The target was a helix-turn-helix transcriptional regulator from Paenibacillus.

Target sequence: MTEQEIYTFIGSNIRRWRISKKWTQDELGVKLEMSRPSISNIEAGRHHISLHLLFRLAVILEISPQELISQ

Starting nanobody, numbered sequentially along the chain: QVQLVESGGGSVQAGGSLRLSCAASGSTISTYDFGWYRQAPGKQRELVAAIISSGLTIYADFVKGRFTISRDNAKNTVYLQMNSLKPEDTAVYYCKAERPRGSGPGDYDSYWGQGTQVTVSS

Computed backbone of the complex, before any changes:
């Protein structure tokens, strides 16, 4: 098992919550000051999200950070 | 440039407690974010708990109030207090440190420890 599986899991949660807000990747990118390709990489787990960014995402999505790392 | 060494793992019966330590050297840790991760045999590695430099903490849902992450900057060490241990907590536990590299929100360096084994018997 590799570190990659952590970020694939977290990325899929980010995508699920973004879709629940009815936001595009572009719209999430604007909120995070990141490009759409960067959001796509994070959601696919190709870009390994930092703990700091995870907390910012939780604030932006109006959820508890636990929702991004839990099933 | 930071090196992390985990310790405090071992074998314990269900319901027991362990305290894991993640000792840092090579840099002071006051500006670093830390996470404890675990990997059980045949399972993917998963985040257990994190503490960012501001002191905010996050716990995975499976923790259910049983674990506490803390940091002691004077000792350059991060802890995971694990109470009410269950057999499903059996895993290698890893400490990870993160430091921002630049001004971008995704630009950071990361450092892993070697891991410490936790075994919980029923």
């Amino acid at each position: 098992m590799t570190e990659q599986e952590i970020y694939t899991f977290i990325g899929s949660n980010i995508r699920r919550w973004r879709i629940s807000k009815k936001w595009t990747q572009d719209e999430l990118g604007v909120k995070l000051e990141m490009s759409r390709p960067s959001i796509s990489n994070i959601e696919a787990g190709r870009h390994h999200i930092s703990l700091h960014l995870l907390f910012r995402l939780a604030v932006i999505l109006e959820i508890s950070p636990q929702e991004l790392i839990s099933q | 440039q930071v090196q992390l060494v985990e310790s405090g793992g071992g074998s314990v019966q269900a319901g027991g407690s362990l305290r894991l330590s993640c000792a840092a050297s090579g840099s002071t840790i006051s500006t670093y974010d830390f996470g404890w991760y675990r990997q059980a045999p045949g399972k993917q590695r998963e985040l257990v708990a994190a503490i960012i430099s501001s002191g905010l903490t996050i716990y995975a849902d499976f923790v259910k109030g049983r674990f506490t992450i803390s940091r002691d900057n004077a000792k350059n060490t991060v802890y995971l207090q694990m109470n009410s241990l269950k057999p499903e907590d059996t895993a290698v536990y890893y400490c990870k440190a993160e430091r921002p590299r630049g001004s971008g929100p995704g630009d950071y360096d990361s450092y892993w420890g070697q891991g410490t084994q936790v075994t919980v018997s029923s």

Every structure and every effect on binding described here came from computational prediction, and none was measured.

The first candidate combined Gly35Asp in CDR1 with Tyr59Arg in CDR2 and was predicted to weaken binding. In the starting design, binder Gly35 had only grazed target Leu51, while Tyr59 had brushed target Gln66 and Ile69. The candidate had no reliable docked structure. A new charge beside a leucine may have been unwelcome, but the two edits could not be separated, and the starting design remained the reference.

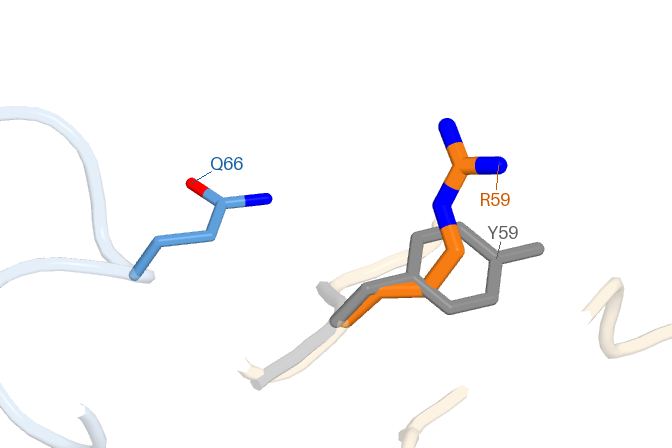
Tyr59Arg near target Gln66, overlaid on the earlier pose, with the old side chain gray, the new one orange and target residues blue. Only one of the repeated predictions is pictured each time, with dashes for its possible hydrogen bonds; some don't hold up in repeat predictions, and the text doesn't count them.

Phe34Tyr in CDR1 and Gly106Leu in CDR3 were together predicted to be advantageous. Binder position 34 stayed at the fringe of target Leu51. At position 106, the glycine's backbone hydrogen bond to target His47 gave way to leucine packing against that histidine. The added nonpolar contact was the likelier source of the gain, though neither edit was tested alone. This candidate became the reference.

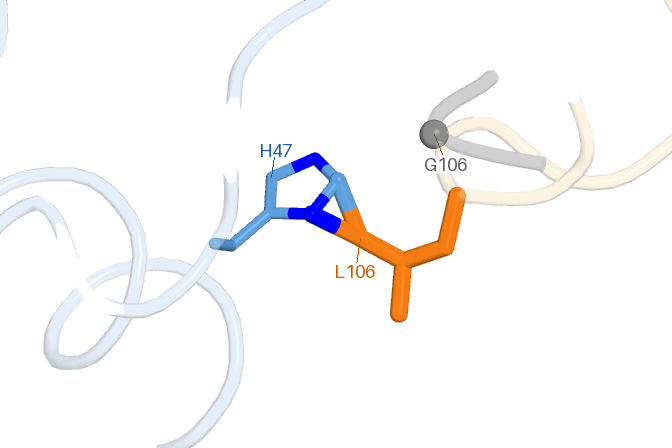
Gly106Leu beside target His47.

Asp33Trp, in CDR1, was expected to hurt badly. In the reference, the aspartate rested against target Leu51 and formed a hydrogen bond with target His52. With tryptophan there, the complex could not be modelled with confidence. The large ring probably did not fit a space suited to a short polar side chain, and the edit was dropped.

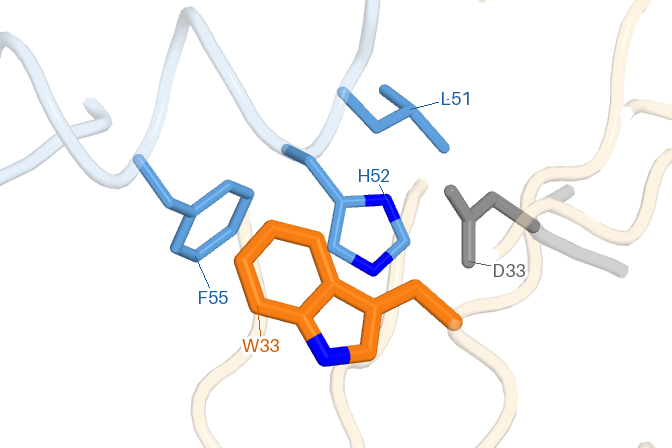
Asp33Trp with target Leu51, His52 and Phe55.

Tyr59Ile was predicted to be tolerated, with no real change. The tyrosine had skimmed target Gln66 and Ile69, and the isoleucine skimmed only Gln66. Nearby, binder Asp61 lost its backbone hydrogen bond to target Ser70. Neither that bond nor the aromatic ring appeared essential, but with nothing gained the reference stayed as it was.

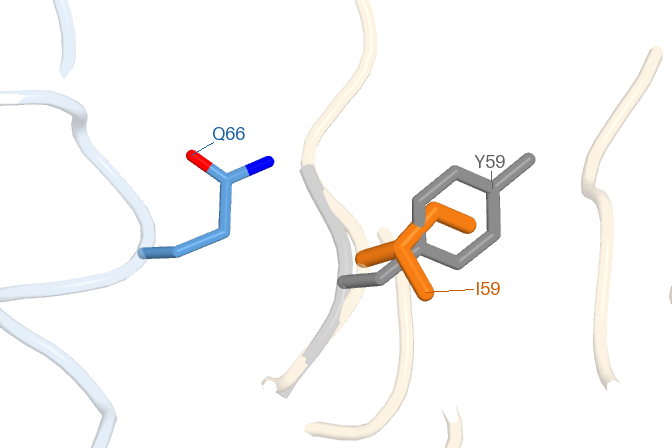
Tyr59Ile next to target Gln66.

Two CDR3 edits, Glu98Met and Leu106Thr, were predicted to be highly damaging. Binder Glu98 had packed against target Leu51 and hydrogen-bonded to its backbone, while Leu106 had leaned on target His47. Methionine cannot match a carboxylate as a hydrogen bond acceptor, and threonine offers less nonpolar surface than leucine. Either loss could explain why no dependable binding arrangement emerged, and both edits were discarded.

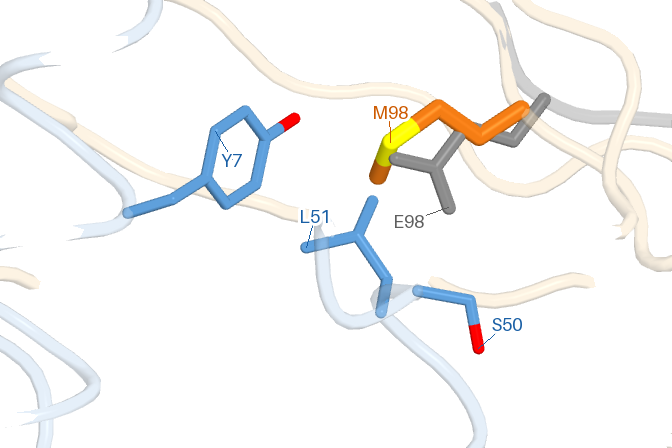
Glu98Met overlaid on the earlier pose, with target Tyr7, Ser50 and Leu51.

The next candidate paired Ile58Asn in CDR2 with Lys96Arg in CDR3 and was predicted to weaken binding greatly. Binder Ile58 had sat against a largely nonpolar patch of target Phe55, Pro65, Gln66 and Ile69. Lys96 had made a salt bridge to target Glu3 and a hydrogen bond to target Tyr7. Asparagine brought polarity to the patch, while arginine kept the positive charge but changed its shape and reach. The docking was too uncertain to assign blame, and neither edit was kept.

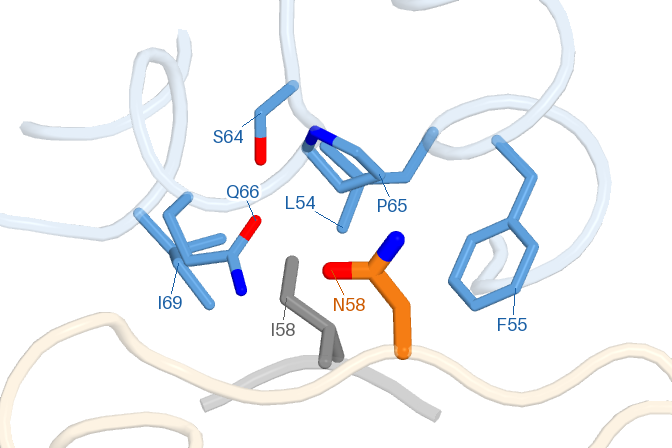
Ile58Asn among target Phe55, Pro65, Gln66 and Ile69.

Thr57Val and Tyr59Leu, both in CDR2, were expected to make essentially no difference. Before and after, binder position 57 lay just within reach of target Phe55 and Gln66, and position 59 of target Gln66 and Ile69. These side chains were apparently too peripheral for extra aliphatic character to matter, so the reference was retained.

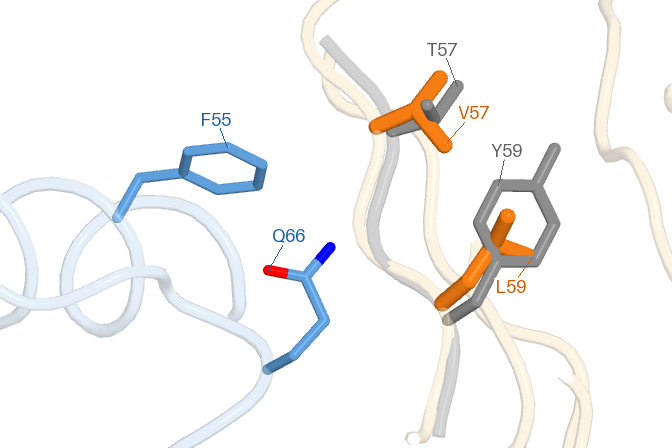
Tyr59Leu and Thr57Val near target Phe55 and Gln66.

On its own, Ile58Arg was predicted to be severely damaging. It replaced the isoleucine lying against target Phe55, Pro65, Gln66 and Ile69, and left the nanobody without a convincing placement. A long, charged side chain was probably hard to accommodate on this mostly hydrophobic surface. The edit was rejected.

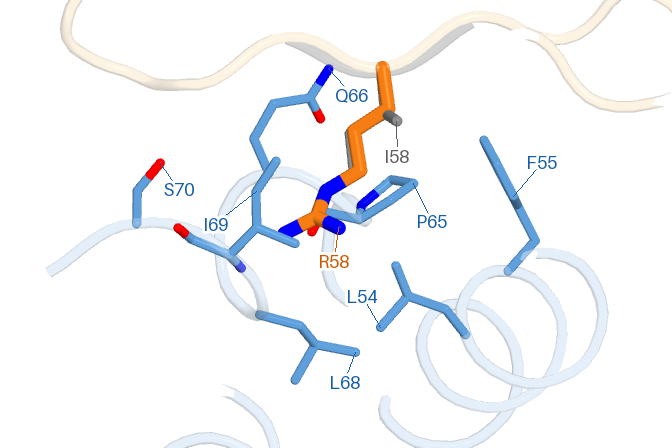
Ile58Arg overlaid on the earlier pose, with target Phe55, Pro65, Gln66 and Ile69.

Ile58Ala was predicted to strengthen binding greatly. The alanine kept the contacts with target Phe55 and Pro65 but gave up those with Gln66 and Ile69. Meanwhile, binder Ala50 gained packing against target Phe55, and framework Trp112 against target Ile6. The isoleucine may have been slightly too bulky, so that trimming it let the surfaces settle together. A preference for a small nonpolar residue would also fit the asparagine and arginine results. This candidate became the new reference.

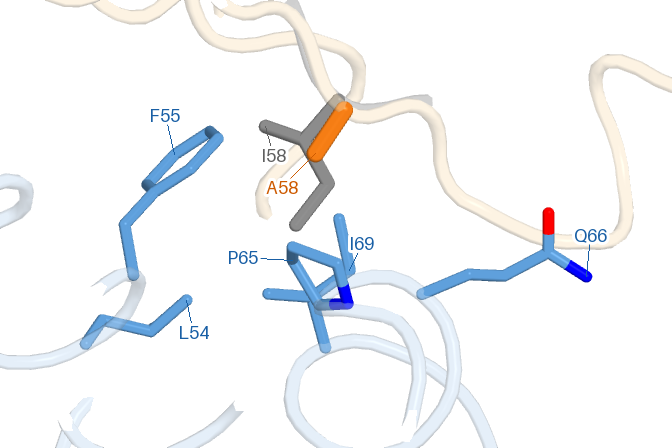
Ile58Ala facing target Phe55, Pro65, Gln66 and Ile69.

Gly35Gln, Ile52Ala and Leu106Asn, one edit in each CDR, were expected to hurt a great deal. Binder Gly35 had lain close to target Leu51, and Ile52 had covered target Leu51 and Phe55. In the current reference, Leu106 nestled against target Met34, Ile42 and His47. The edits thus cut back hydrophobic surface in two places and added polar bulk in a third. No trustworthy complex was obtained to show which mattered most, and all were dropped.

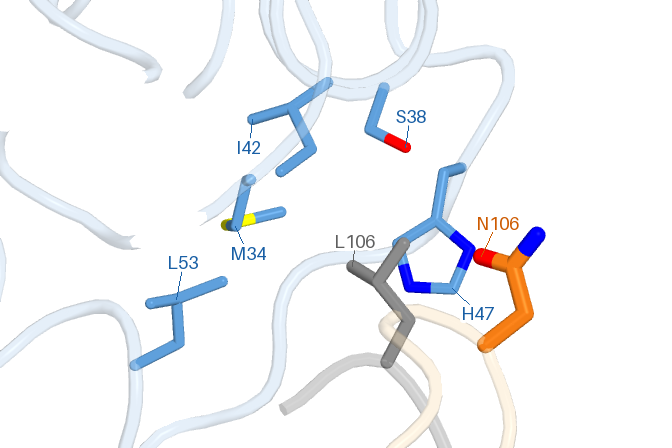
Leu106Asn overlaid on the earlier pose, with target Met34, Ile42 and His47.

A candidate carrying Tyr59Leu, Lys96Glu and Leu106Ile was predicted to be damaging. Binder position 59 stayed marginal. Reversing the charge at 96 removed the salt bridge to target Glu3 and the hydrogen bond to Tyr7, leaving only a faint contact with target Leu51. Ile106 held on to target His47 but lost Met34 and Ile42. Binder Pro105 gained a backbone hydrogen bond to target Ser50, while Trp112 left target Ile6. Since Leu59 had been harmless earlier, the other two edits were the likelier causes. The reference did not change.

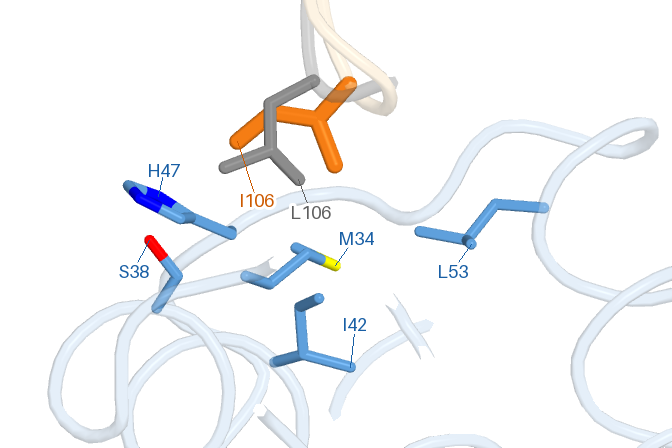
Leu106Ile with target Met34, Ile42 and His47.

Tyr34Arg, Pro105Ala and Tyr108Arg were together predicted to weaken binding sharply. Binder position 34 still hardly reached target Leu51. In CDR3, Ala105 kept the proline's contact with target Leu53 but lost Met34. Arg108 preserved the tyrosine's hydrogen bond to the target His48 backbone and added one to Tyr7, while its packing shifted from Ile49 and Ser50 to His48 and Ser50. Binder Glu98 and Trp112 also lost packing, on target Ser50 and Ile6 respectively. The extra hydrogen bond apparently could not offset the other changes, and the set was discarded.

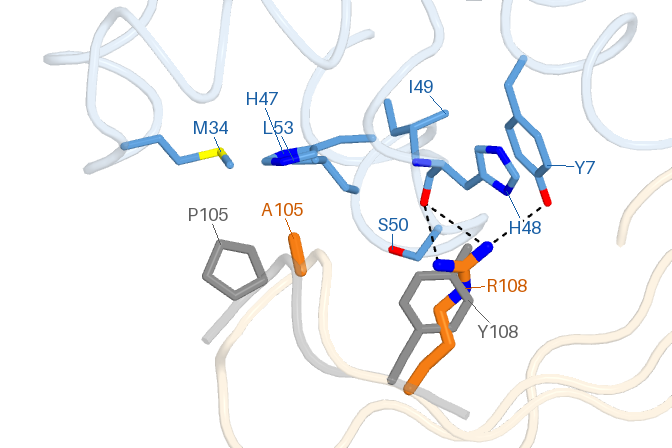
Tyr108Arg and Pro105Ala with target Tyr7, Met34, His48, Ile49, Ser50 and Leu53.

Combining Tyr34Phe with Ile52Tyr was expected to hurt severely. Binder Phe34 remained peripheral, as in the starting design. Where Ile52 had fitted against target Leu51 and Phe55, the tyrosine made only glancing contact with those residues and target His52. Binder Asp33 also came away from target Leu51, and framework Tyr37 and Gln44 from target Ile6 and Glu5. Such widespread loosening suggested that the larger ring propped the interface apart. Neither edit was carried forward.

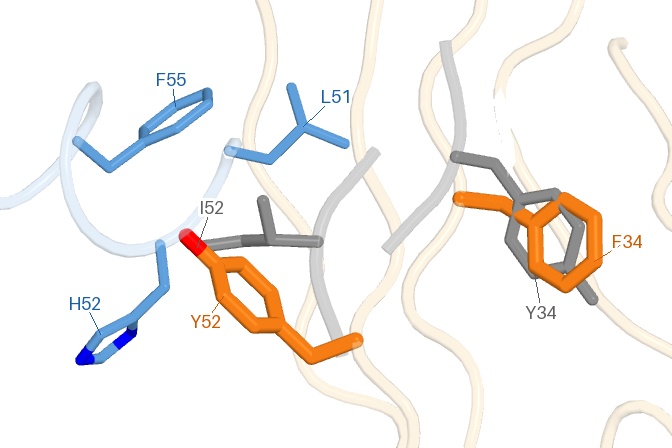
Ile52Tyr and Tyr34Phe near target Leu51, His52 and Phe55.

Leu56Ile, in CDR2, was predicted to weaken binding. Both isomers packed against target Phe55, and the only contact lost was a distant one, between binder Trp112 and target Ile6. Branching closer to the backbone may have altered the fit, but the contacts gave no clear explanation. The reference kept its leucine.

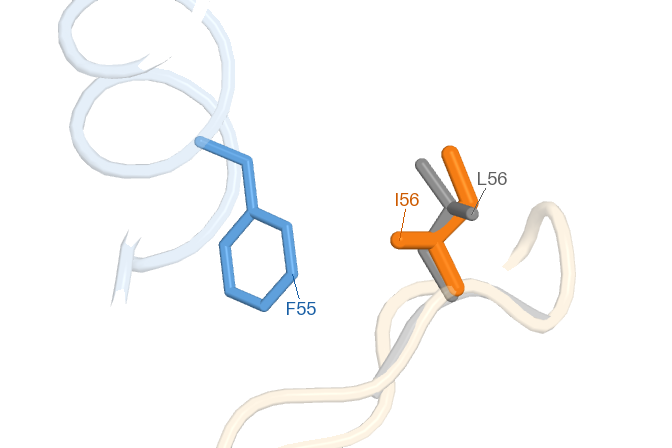
Leu56Ile against target Phe55.

Leu106Ile with Tyr108Ser was predicted to be damaging. Ile106 gave up the leucine's packing on target Met34, Ile42 and His47 and merely grazed His48. Ser108 made no consistent contact, whereas the tyrosine had hydrogen-bonded to the target His48 backbone and lain across Ile49 and Ser50. Binder Glu98 also lost its packing on target Ser50, and Trp112 on target Ile6. CDR3 seemed to have lost much of its hold, and the pair was set aside.

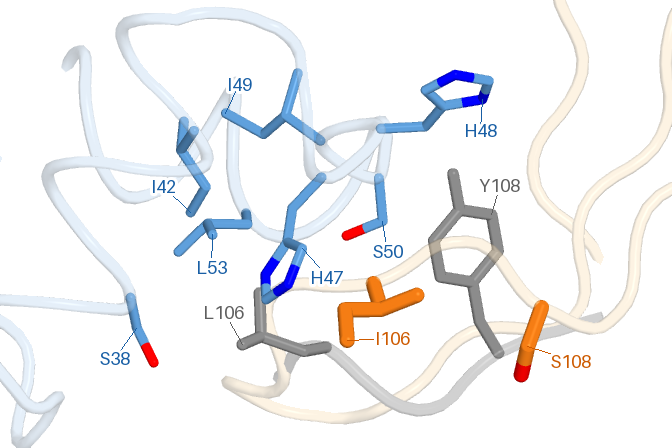
Leu106Ile and Tyr108Ser with target Ile42, His47, His48, Ile49 and Ser50.

Tyr34Phe, Leu106Gly and Tyr108Phe were expected to hurt in combination. The first two restored starting residues, with binder Phe34 still marginal and Gly106 only brushing target His47 and His48. Phe108 kept the ring's packing on target Ile49 and Ser50 but, lacking a hydroxyl, lost the hydrogen bond to the His48 backbone. Binder Trp112 again left target Ile6. The missing leucine and the missing hydroxyl could both have contributed, and the reference stood.

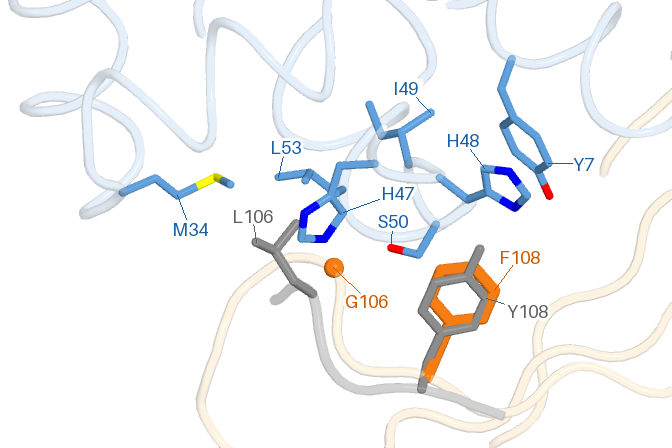
Tyr108Phe and Leu106Gly with target Met34, His47, His48, Ile49 and Ser50.

Glu98Leu alone was predicted to be highly damaging. The binder's glutamate had packed against target Ser50 and Leu51 and accepted a hydrogen bond from the Leu51 backbone. With leucine, as in the earlier methionine candidate, no credible complex formed in the model. Despite its hydrophobic neighbour, this position appeared to need a polar group to satisfy the target backbone. The edit was not kept.

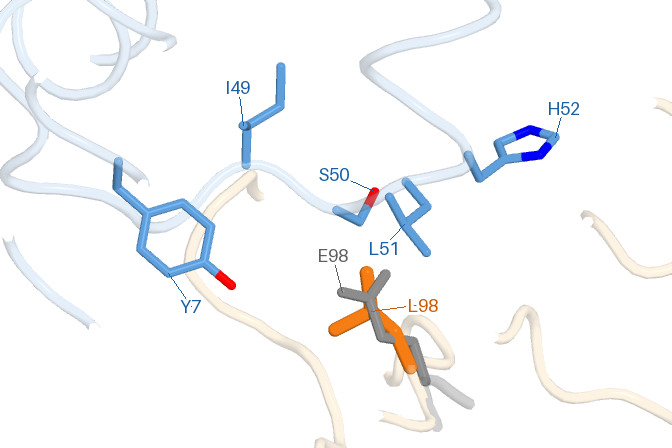
Glu98Leu overlaid on the earlier pose, with target Ser50, Leu51 and His52.

Tyr34Phe, Tyr59Thr and Pro105Leu were jointly predicted to strengthen binding. Binder positions 34 and 59 stayed at the margins, while Leu105 kept the proline's contact with target Leu53 and traded Met34 for Arg56. Binder Ala60 gained packing on target Ile69, and Leu106 gained a backbone hydrogen bond to target His47 while leaving Ile42. A hydrogen bond from binder Asp61 to target Gln66 disappeared, as did Trp112's contact with target Ile6. Replacing the rigid proline may have let CDR3 settle better, although no edit was isolated. All three passed into the new reference.

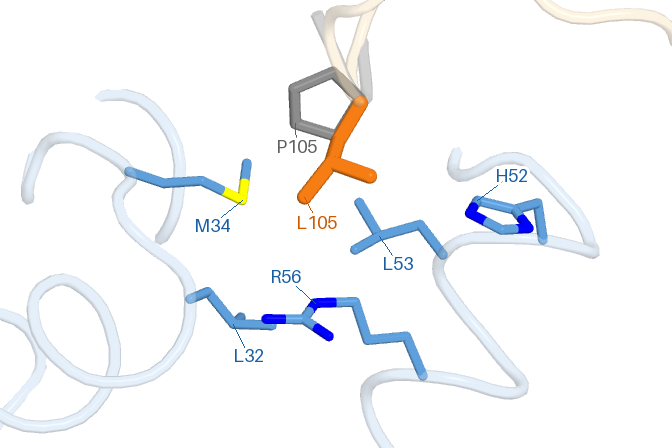
Pro105Leu with target Met34, Leu53 and Arg56.

Thr57Met, Leu106Thr and Tyr108Ala were predicted to weaken binding substantially. Binder Met57 remained at the edge of target Phe55 and Pro65. Thr106 lost the leucine's packing on target Met34 and His47, along with the backbone hydrogen bond. Ala108 only grazed target Ser50, where the tyrosine had spanned His48, Ile49 and Ser50 and bonded to the His48 backbone. Binder Trp112 also lost its hydrogen bond to target Glu3. Shrinking both CDR3 side chains was the probable cause, and the reference was left unchanged.

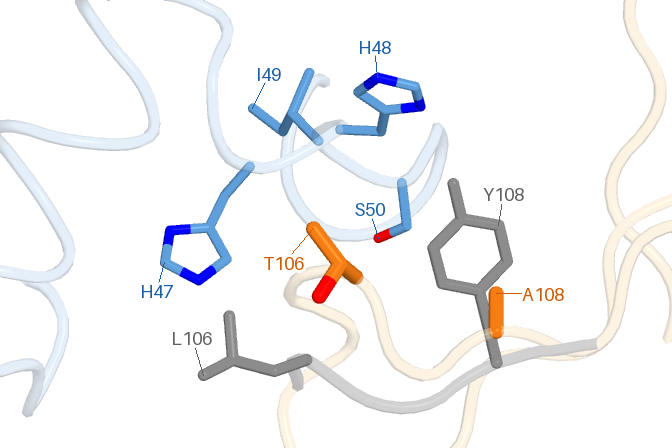
Leu106Thr and Tyr108Ala near target His47, His48, Ile49 and Ser50, with the old binder overlaid on the new pose.

The best design overall carried Ile58Ala, Tyr59Thr, Pro105Leu and Gly106Leu, with position 34 back at its original phenylalanine. Its interface was modelled with confidence, and it was predicted to bind far better than the starting nanobody.

Final sequence: QVQLVESGGGSVQAGGSLRLSCAASGSTISTYDFGWYRQAPGKQRELVAAIISSGLTATADFVKGRFTISRDNAKNTVYLQMNSLKPEDTAVYYCKAERPRGSGLLDYDSYWGQGTQVTVSS

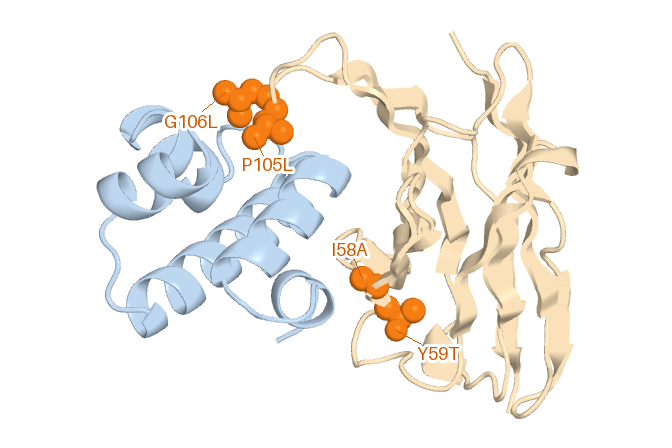
The whole final complex, with the target pale blue, the binder pale orange and the side chains that differ from the start as orange spheres.

Against this target, the predictions favored closely fitted nonpolar side chains around target Leu51, Phe55 and Pro65: isoleucine at binder position 52, leucine at 56 and a small alanine at 58. In CDR3 they favored leucines at 105 and 106, against target Leu53, Arg56, Met34 and His47, and a tyrosine at 108 lying along target His48 to Ser50. The evidence for those three came only from combined edits.

The favored polar anchors were binder Glu98 and Tyr108, both bonded to the target backbone, and Lys96, paired with target Glu3 and Tyr7. Binder positions 57 and 59 looked permissive. The predictions argued against large aromatic rings at binder positions 33 and 52, a long or polar residue at 58, a nonpolar replacement for Glu98, and smaller side chains at 106 and 108. More tentatively, they also favored leaving Gly35 and Lys96 alone.